# Shaping a nanobody against a Vibrio DUF2190 family protein

The target is a DUF2190 family protein from Vibrio.

Target sequence: MRKLYDGKSLTLKAPAGGVTKGKLIKFGDMVLLPAETAKQGEEFTGLFSGIYGDLAIDSGSTPQYAGEKAFLKDGTHELTTSATGNTHCGYFVTTDSEKALILQGLG

Starting nanobody, numbered sequentially along the chain: EVQLVESGGGLVQPGGSLRLSCAASGRTSSIFMMAWFRQAPGQEREFVAGIIWKQGVRLYADSVRGRFTNSRDNSKNTLYLQMNSLRAEDTAVYYCAATSNTDLGGLLSVGYYDYWGQGTLVTVSS

This is the structural model for those sequences.
């Protein structure tokens, strides 16, 4: 991931399987972006807002980065434009410098 | 305080183009985001396009994507909306809005924006 605008975060304990820096996760009904890698049971900072580039995109999805809704593909760390079965987490956007996500992990 | 003044509205035929301008004055250094909203008669005010000012992050409503382009001139604190391929359903009063609120959770909603212009009427009619 590349941070383009500072967001808000929570301090949480990593779930089974741990978390990897820059790989989006579903945490309950939330979508979080881990700021660091952590093993199960270790504390980590989970970002739930901000603007971030260089995030993984589902290969079956072709976002135009024009403000359309972004979803975390269920069971993956990848963003998709498809709403069905997936969790809304923000908007695909273009900045002056690159393609990015406006992260809205709490809804 | 921030003051916003829209200009550029008018009557245009379907398929035509217009360019709206919104000049910001006052405490403009506090502006985080500027946006265009529109309101047709009997409808709620709806988001059209926006720019997060410093980063140049551009957003568009689905109904205008590919037809409208927003842009900014930082030296003049001016937001523009280039409207192409206009349709009858684009007829509305267009409002410029601005906010110093940096909470990304509400950026498409009317209540997120602190400052509003008086609006400029766009009529698309044959």
């Amino acid at each position: 991931m590349r941070k383009l605008y500072d967001g808000k975060s929570l301090t949480l304990k990593a779930p089974a399987g741990g978390v990897t820096k820059g790989k989006l996760i579903k945490f309950g009904d939330m979508v979080l972006l881990p700021a660091e890698t952590a093993k199960q049971g270790e504390e980590f900072t989970g970002l739930f807002s901000g603007i971030y580039g260089d995030l993984a995109i589902d290969s079956g999805s072709t976002p135009q980065y024009a403000g359309e809704k972004a979803f975390l593909k269920d069971g993956t760390h990848e963003l998709t434009t498809s709403a069905t079965g997936n969790t809304h987490c923000g908007y695909f956007v273009t900045t002056d410098s690159e393609k990015a996500l406006i992260l809205q992990g709490l809804g | 305080e921030v003051q916003l003044v829209e200009s550029g509205g008018g009557l245009v035929q379907p398929g035509g183009s217009l360019r709206l301008s919104c000049a910001a004055s006052g405490r403009t250094s506090s502006i985080f985001m500027m946006a265009w909203f529109r309101q047709a008669p009997g409808q709620e005010r709806e988001f059209v396009a926006g720019i997060i000012w410093k980063q140049g992050v551009r957003l568009y409503a689905d109904s205008v994507r590919g037809r409208f382009t927003n842009s900014r001139d930082n030296s003049k604190n001016t937001l523009y909306l280039q409207m192409n391929s206009l349709r009858a359903e684009d007829t509305a009063v267009y409002y410029c809005a601005a906010t110093s609120n940096t909470d990304l959770g509400g950026l498409l909603s009317v209540g997120y924006y602190d400052y509003w212009g008086q609006g400029t009427l766009v009529t698309v009619s044959s």

All structures and binding changes here come from a computational model assessing predicted interfaces; none is measured.

## CDR2 and CDR3 beside the target's polar residues

The first step combines Q55I and G105D, and the prediction places the pair above the starting design. Binder residue 55, in CDR2, hydrogen-bonds to target D96 backbone to backbone, so isoleucine keeps the bond that glutamine makes. In CDR3, residue 105 only grazes target Q104, as either glycine or aspartate. These contacts do not explain the gain, and neither mutation can be credited alone. Both carry forward into the incumbent, the best design so far.

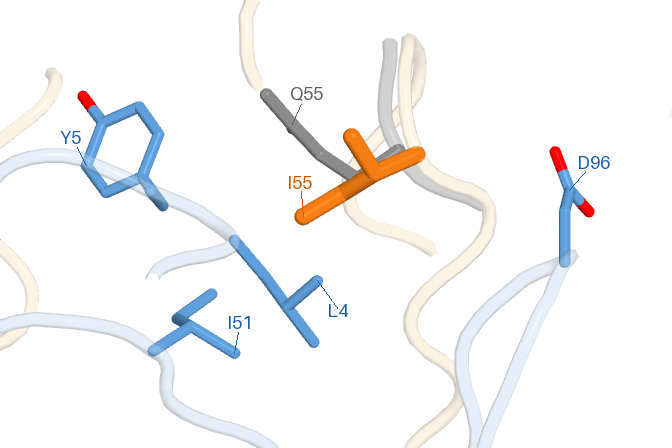
Q55I beside target L4, Y5, I51 and D96, with the old side chain in gray, the new one in orange and target residues in blue. These views use one predicted model apiece and draw its polar contacts as dashes; the text goes by what most predictions agree on, which may be fewer bonds.

Next come K54E and D103E, and predicted affinity is greatly improved. Binder residue 54 has only glancing contact with target D96 before and after, while residue 103 keeps its salt bridge to target K8. The longer glutamate may reach the lysine more comfortably, but that is an inference, and the charge reversal at 54 could also contribute. The incumbent takes on both mutations.

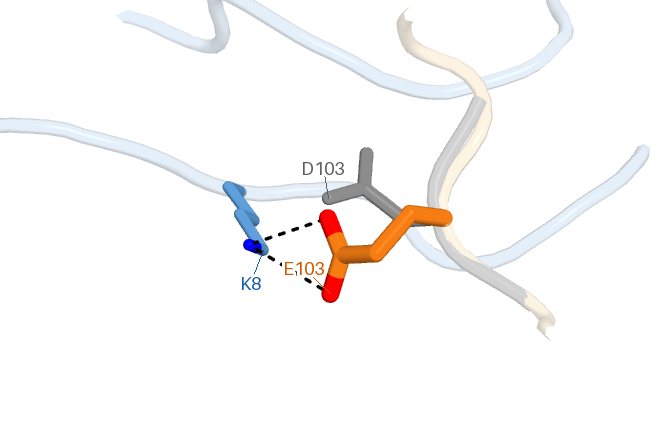
D103E beside target K8.

## CDR1 and the CDR2 strand

The pair F32Y and I55R follows, and modelled binding worsens sharply. In the incumbent, F32 of CDR1 rests against target Y5, and I55 makes the backbone bond to target D96. The variant cannot be placed reliably on the target, leaving no new contacts to inspect. Either the added hydroxyl or the long, charged arginine could be responsible, and both are dropped.

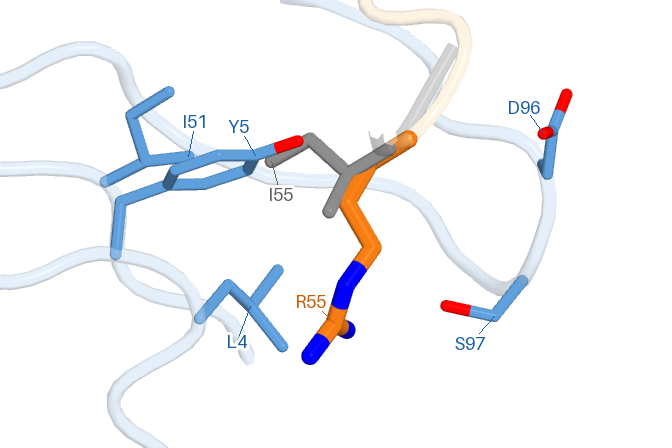
I55R among target L4, Y5, I51, D96 and S97.

Modelling F32M with R58Y suggests much poorer binding. The incumbent's R58 pairs its backbone with target T94, hydrogen-bonds to the backbone of target T95 and forms a salt bridge with target D96. Tyrosine cannot supply that charge, and methionine at 32 removes the ring that meets target Y5. With no dependable structure for the variant, either loss remains a plausible cause. The incumbent stays.

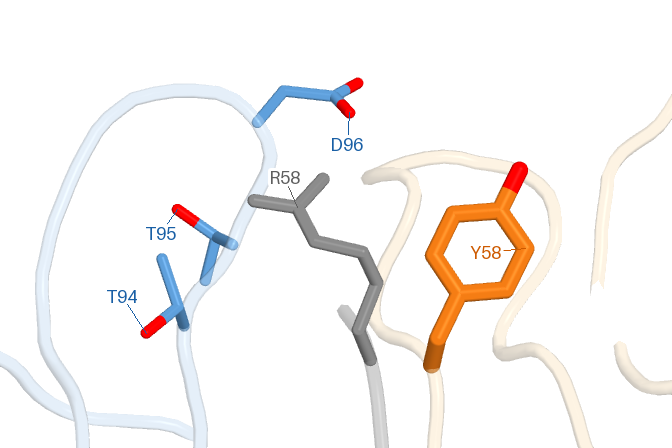
R58Y alongside target T94, T95 and D96.

Introduced into the incumbent on its own, L59F produces a large predicted loss in binding. The binder's leucine lies against target G67, V93 and I102, whereas the phenylalanine variant finds no convincing placement. Since both side chains are hydrophobic, the likely issue is shape: a rigid ring may not fit where leucine does. L59 is retained.

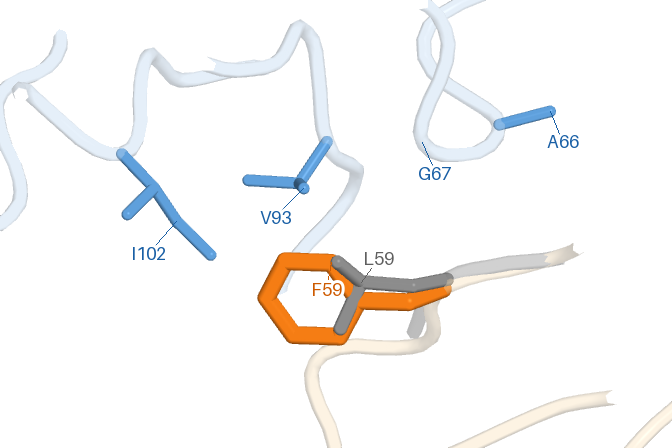
L59F, superimposed on the earlier design's pose, with target A66, G67, V93 and I102.

## The CDR3 salt bridge and the hydrophobic face

With E103L and D105S, the prediction falls far below the incumbent. Binder E103 is the partner of target K8, and D105 only brushes target Q104. The variant gives up both negative charges, and its binding mode is uncertain. Losing the salt bridge is the natural suspect, though this step does not separate the mutations. Neither is kept.

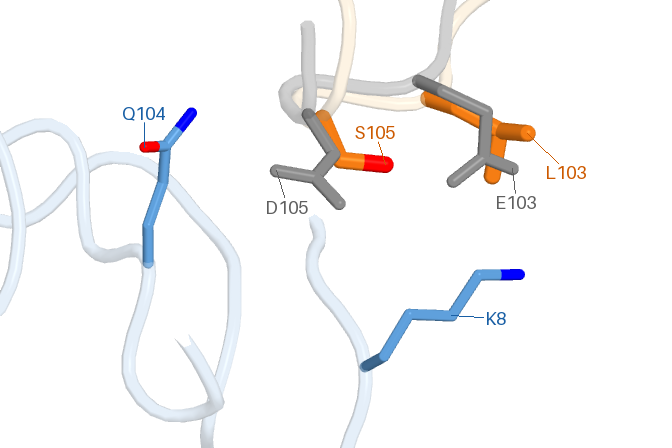
E103L and D105S with target K8 and Q104.

For L59V with E103Q, expected affinity is severely compromised. Valine has less reach than leucine toward target G67, V93 and I102, and glutamine keeps roughly the shape of glutamate without the charge that attracts target K8. Conservative as these mutations look, together they leave no trustworthy complex, and the blame cannot be divided. Both are discarded.

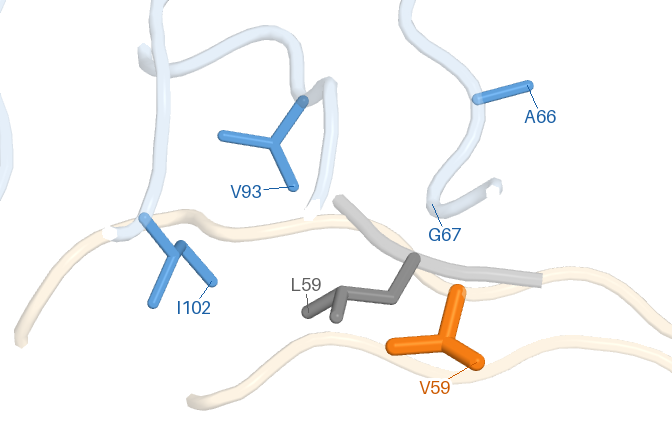
L59V near target A66, G67, V93 and I102.

The next step brings V57H and L104Y, and computed binding becomes far worse. Binder V57 sits against target V93, T95 and I102. Binder L104 contacts target Y5, G50, I51 and I102, and its backbone hydrogen-bonds to target Q104. Both aliphatic side chains thus converge on target I102, where larger, more polar rings may be hard to accommodate. No reliable pose is available to check this, and the incumbent stands.

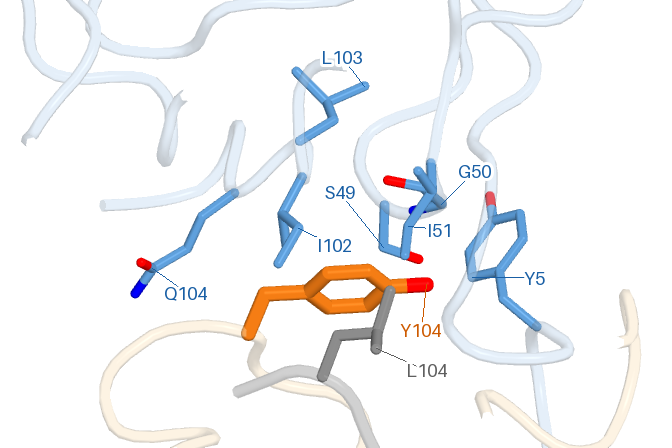
L104Y amid target residues including Y5, G50, I51, I102 and Q104.

Modelling L108K alone points to much weaker binding. The binder's leucine leans on the ring of target Y91, while the lysine variant has no well-defined position on the target. A charge is probably unwelcome at a contact that relies on burying nonpolar surface. The mutation is rejected.

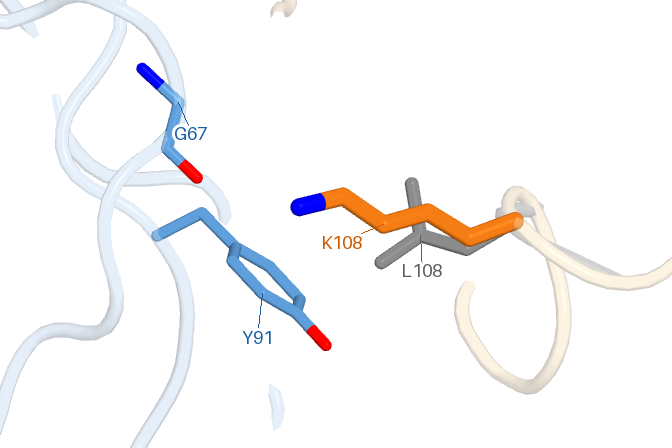
L108K, overlaid on the earlier design's pose, with target G67 and Y91.

Together, D105G and L108I produce a steep predicted loss in binding. Back as glycine, binder residue 105 still skims target Q104, but isoleucine at 108 loses the contact with target Y91 and finds no steady replacement. Target I51 also trades contact with binder L104 for binder V57. Isoleucine branches closer to the backbone and may reach the tyrosine poorly, although the restored glycine could matter too. Neither mutation carries forward.

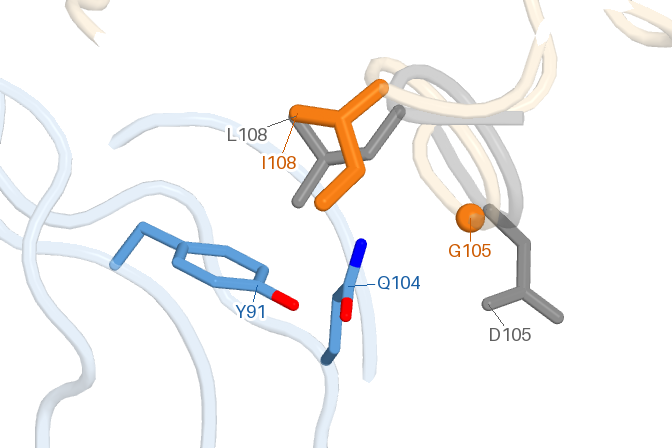
D105G and L108I with target Y91 and Q104.

## Around target Y5 and the T94 to D96 edge

The model places F32G far below the incumbent. Without its ring, binder residue 32 leaves target Y5 and makes no lasting contact. The effect extends into CDR2, where V57 loses target I102 and R58 loses its hydrogen bonds to the backbone of target T94 and T95. Because this is a single mutation, it suggests that F32 helps seat the neighbouring loop as well as making its own contact. Phenylalanine stays.

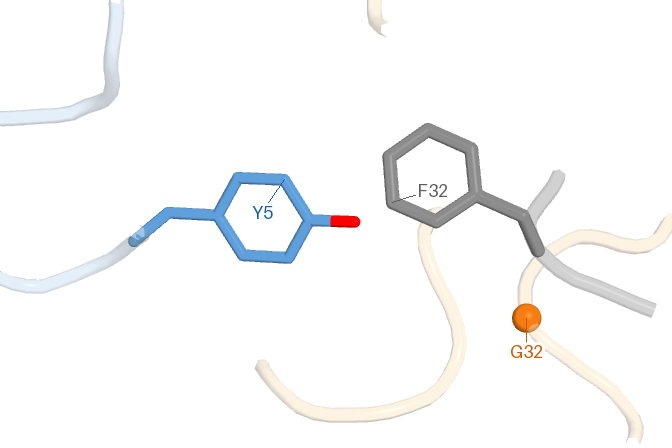
F32G opposite target Y5.

Predicted affinity for F32Y with R58S is much reduced. Serine could in principle keep the backbone pairing with target T94, but it cannot replace arginine's salt bridge to target D96. Tyrosine adds a hydroxyl to the ring facing target Y5. The complex is too uncertain to interpret, and because F32Y again comes with a partner, its own effect is unknown. The pair is set aside.

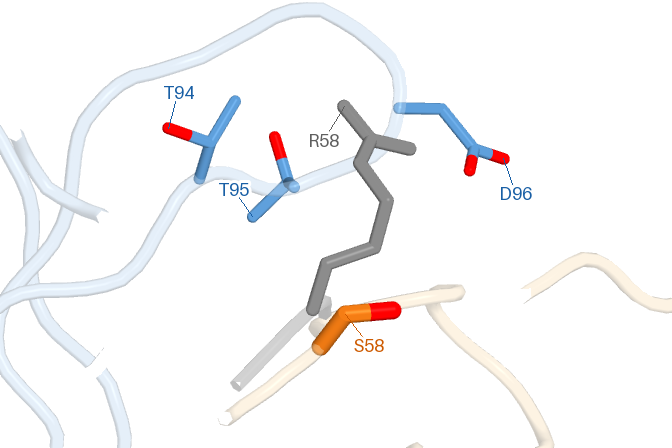
R58S alongside target T94, T95 and D96.

Turning to G56N with D105G, modelled binding deteriorates greatly. Binder G56 hardly engages target T94, T95 and D96, whereas asparagine lies against target D96 and hydrogen-bonds to it. Meanwhile binder R58 loses its salt bridge to that aspartate and its bond to the target T95 backbone, and binder V57 loses target I102. The new contact may displace more useful ones. D105G leaves the faint touch on target Q104 unchanged but cannot be excluded as a cause. The incumbent remains.

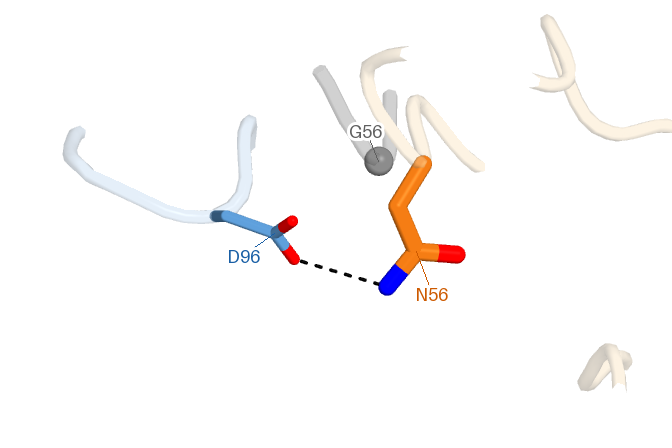
G56N beside target D96.

The calculation for R58K with T102V suggests far poorer binding. Lysine keeps the positive charge but lacks the broad guanidinium group, which may help arginine engage target D96 and the adjacent backbone together. Binder T102 has only marginal contact with target Y5, though its hydroxyl could matter to the shape of CDR3. No credible pose emerges to distinguish these possibilities, and both mutations are dropped.

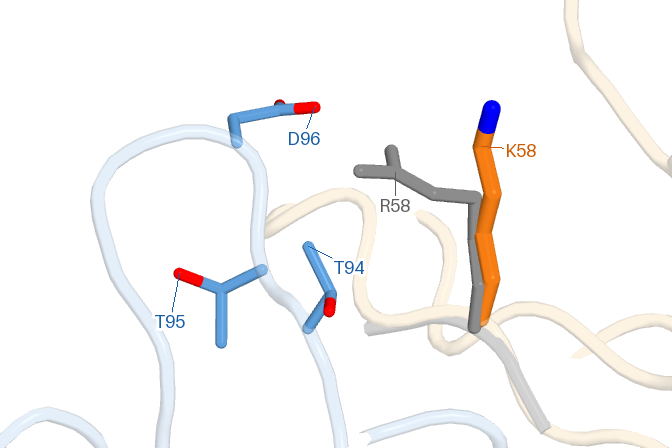
R58K, placed onto the earlier design's pose, with target T94, T95 and D96.

## The aliphatic patch and the target's tyrosines

Introducing V57P and E103Y causes a large drop in predicted binding. Proline replaces the valine that covers target V93, T95 and I102, and it could distort the binder strand just where it pairs with target T94. Tyrosine at 103 gives up the charge that complements target K8. Either could account for the model's failure to settle on a complex, so the cause stays open and the incumbent is unchanged.

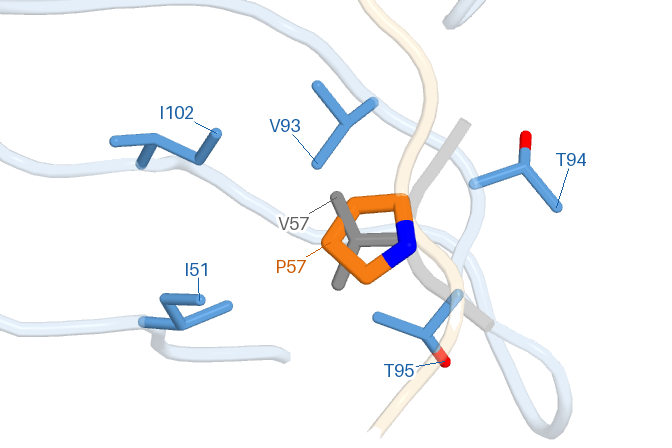
V57P among target I51, V93, T94, T95 and I102.

The prediction for L59Y with L108V lands far beneath the incumbent. Tyrosine brings a ring to the site formed by target G67, V93 and I102, where phenylalanine alone already fares badly. Valine shortens the side chain that reaches target Y91. A poor fit at either site is plausible, but the variant cannot be positioned with confidence. It is not adopted.

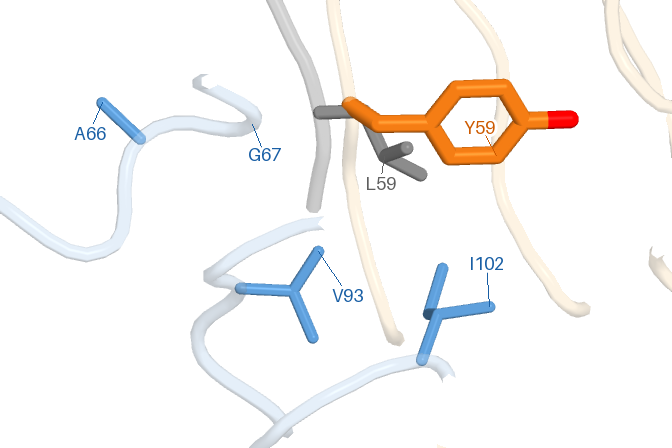
L59Y near target A66, G67, V93 and I102.

For F32E, expected affinity is reduced, though less severely than for F32G. Glutamate keeps only a light touch on target Y5, and binder I52 and I55 now contact that ring, perhaps compensating in part. Elsewhere binder V57 loses target I102, R58 loses its bond to the target T95 backbone, and L59 loses target G67. As with glycine, removing the phenyl ring seems to unsettle CDR2. The incumbent keeps F32.

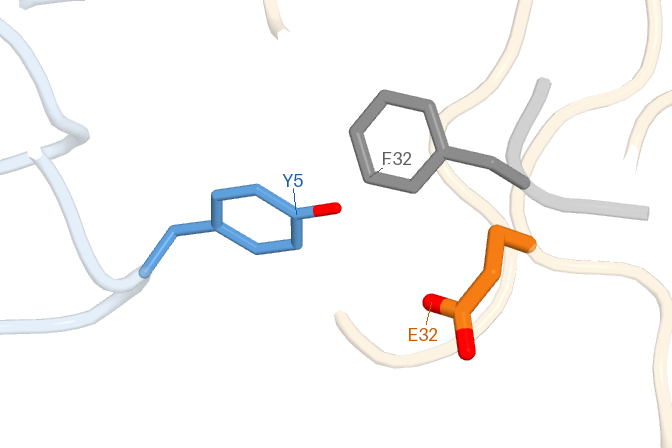
F32E opposite target Y5.

With L108F, modelled binding improves. Phenylalanine keeps the contact that leucine makes with target Y91, while binder L59 gives up target G67. A broad aromatic face probably suits the tyrosine better, a reading consistent with the poor result for lysine and, less directly, with the paired variants carrying isoleucine or valine. The mutation joins the incumbent.

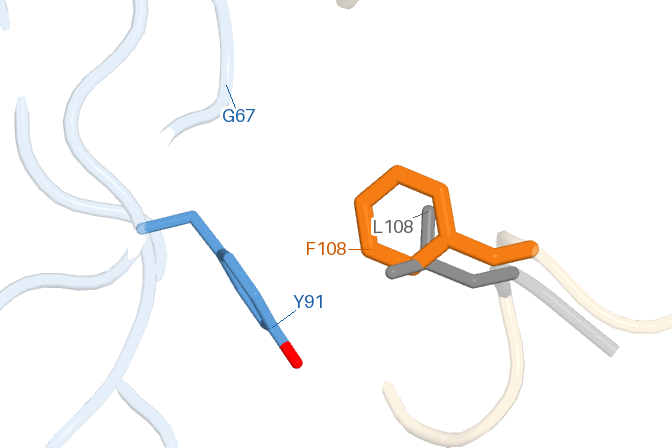
L108F with target G67 and Y91.

## The whole interface

The best design overall carries K54E, Q55I, D103E, G105D and L108F. It is predicted to bind far better than the starting nanobody, and its interface is modelled with confidence.

Final sequence: EVQLVESGGGLVQPGGSLRLSCAASGRTSSIFMMAWFRQAPGQEREFVAGIIWEIGVRLYADSVRGRFTNSRDNSKNTLYLQMNSLRAEDTAVYYCAATSNTELDGLFSVGYYDYWGQGTLVTVSS

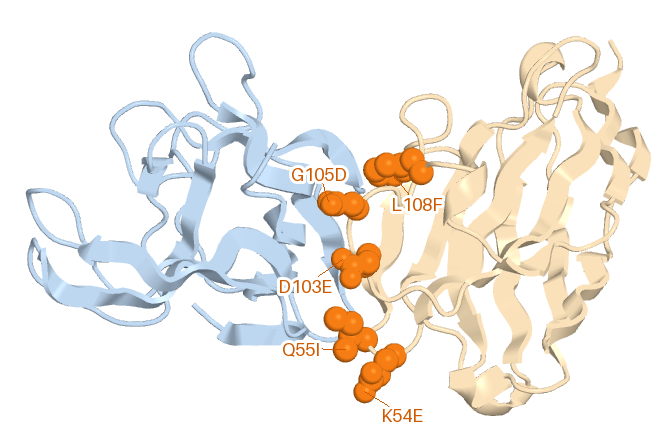
The final complex, with the target in pale blue, the binder in pale orange and side chains that differ from the start as orange spheres.

The predictions favor aliphatic side chains at the centre of the interface: binder V57, L59 and L104 gather around target I102 and cover nearby target V93 and I51. Against the target's tyrosines they favor phenylalanine, at binder position 32 for Y5 and at 108 for Y91. The evidence is clearest at 32, 59 and 108, where single mutations isolate the effect.

Around this centre, the favored design combines backbone pairing with complementary charge. Binder I55, R58 and Y60 bond to the backbone of target D96, T94 and A66, respectively, and framework R65 reaches the backbone of target A66 and G67. Binder R58 and R72 form salt bridges with target D96, as binder E103 does with target K8. The binder's E54, I55, E103 and D105 are worth keeping, although they arrive in pairs and their separate contributions are unknown.

The predictions argue against removing the ring at binder position 32, adding one at 59 or putting lysine at 108. More tentatively, the paired mutations warn against replacing R58, neutralizing E103, returning 105 to glycine, placing polar rings at 57 and 104, or gaining a hydrogen bond at 56 at the expense of its neighbours' contacts.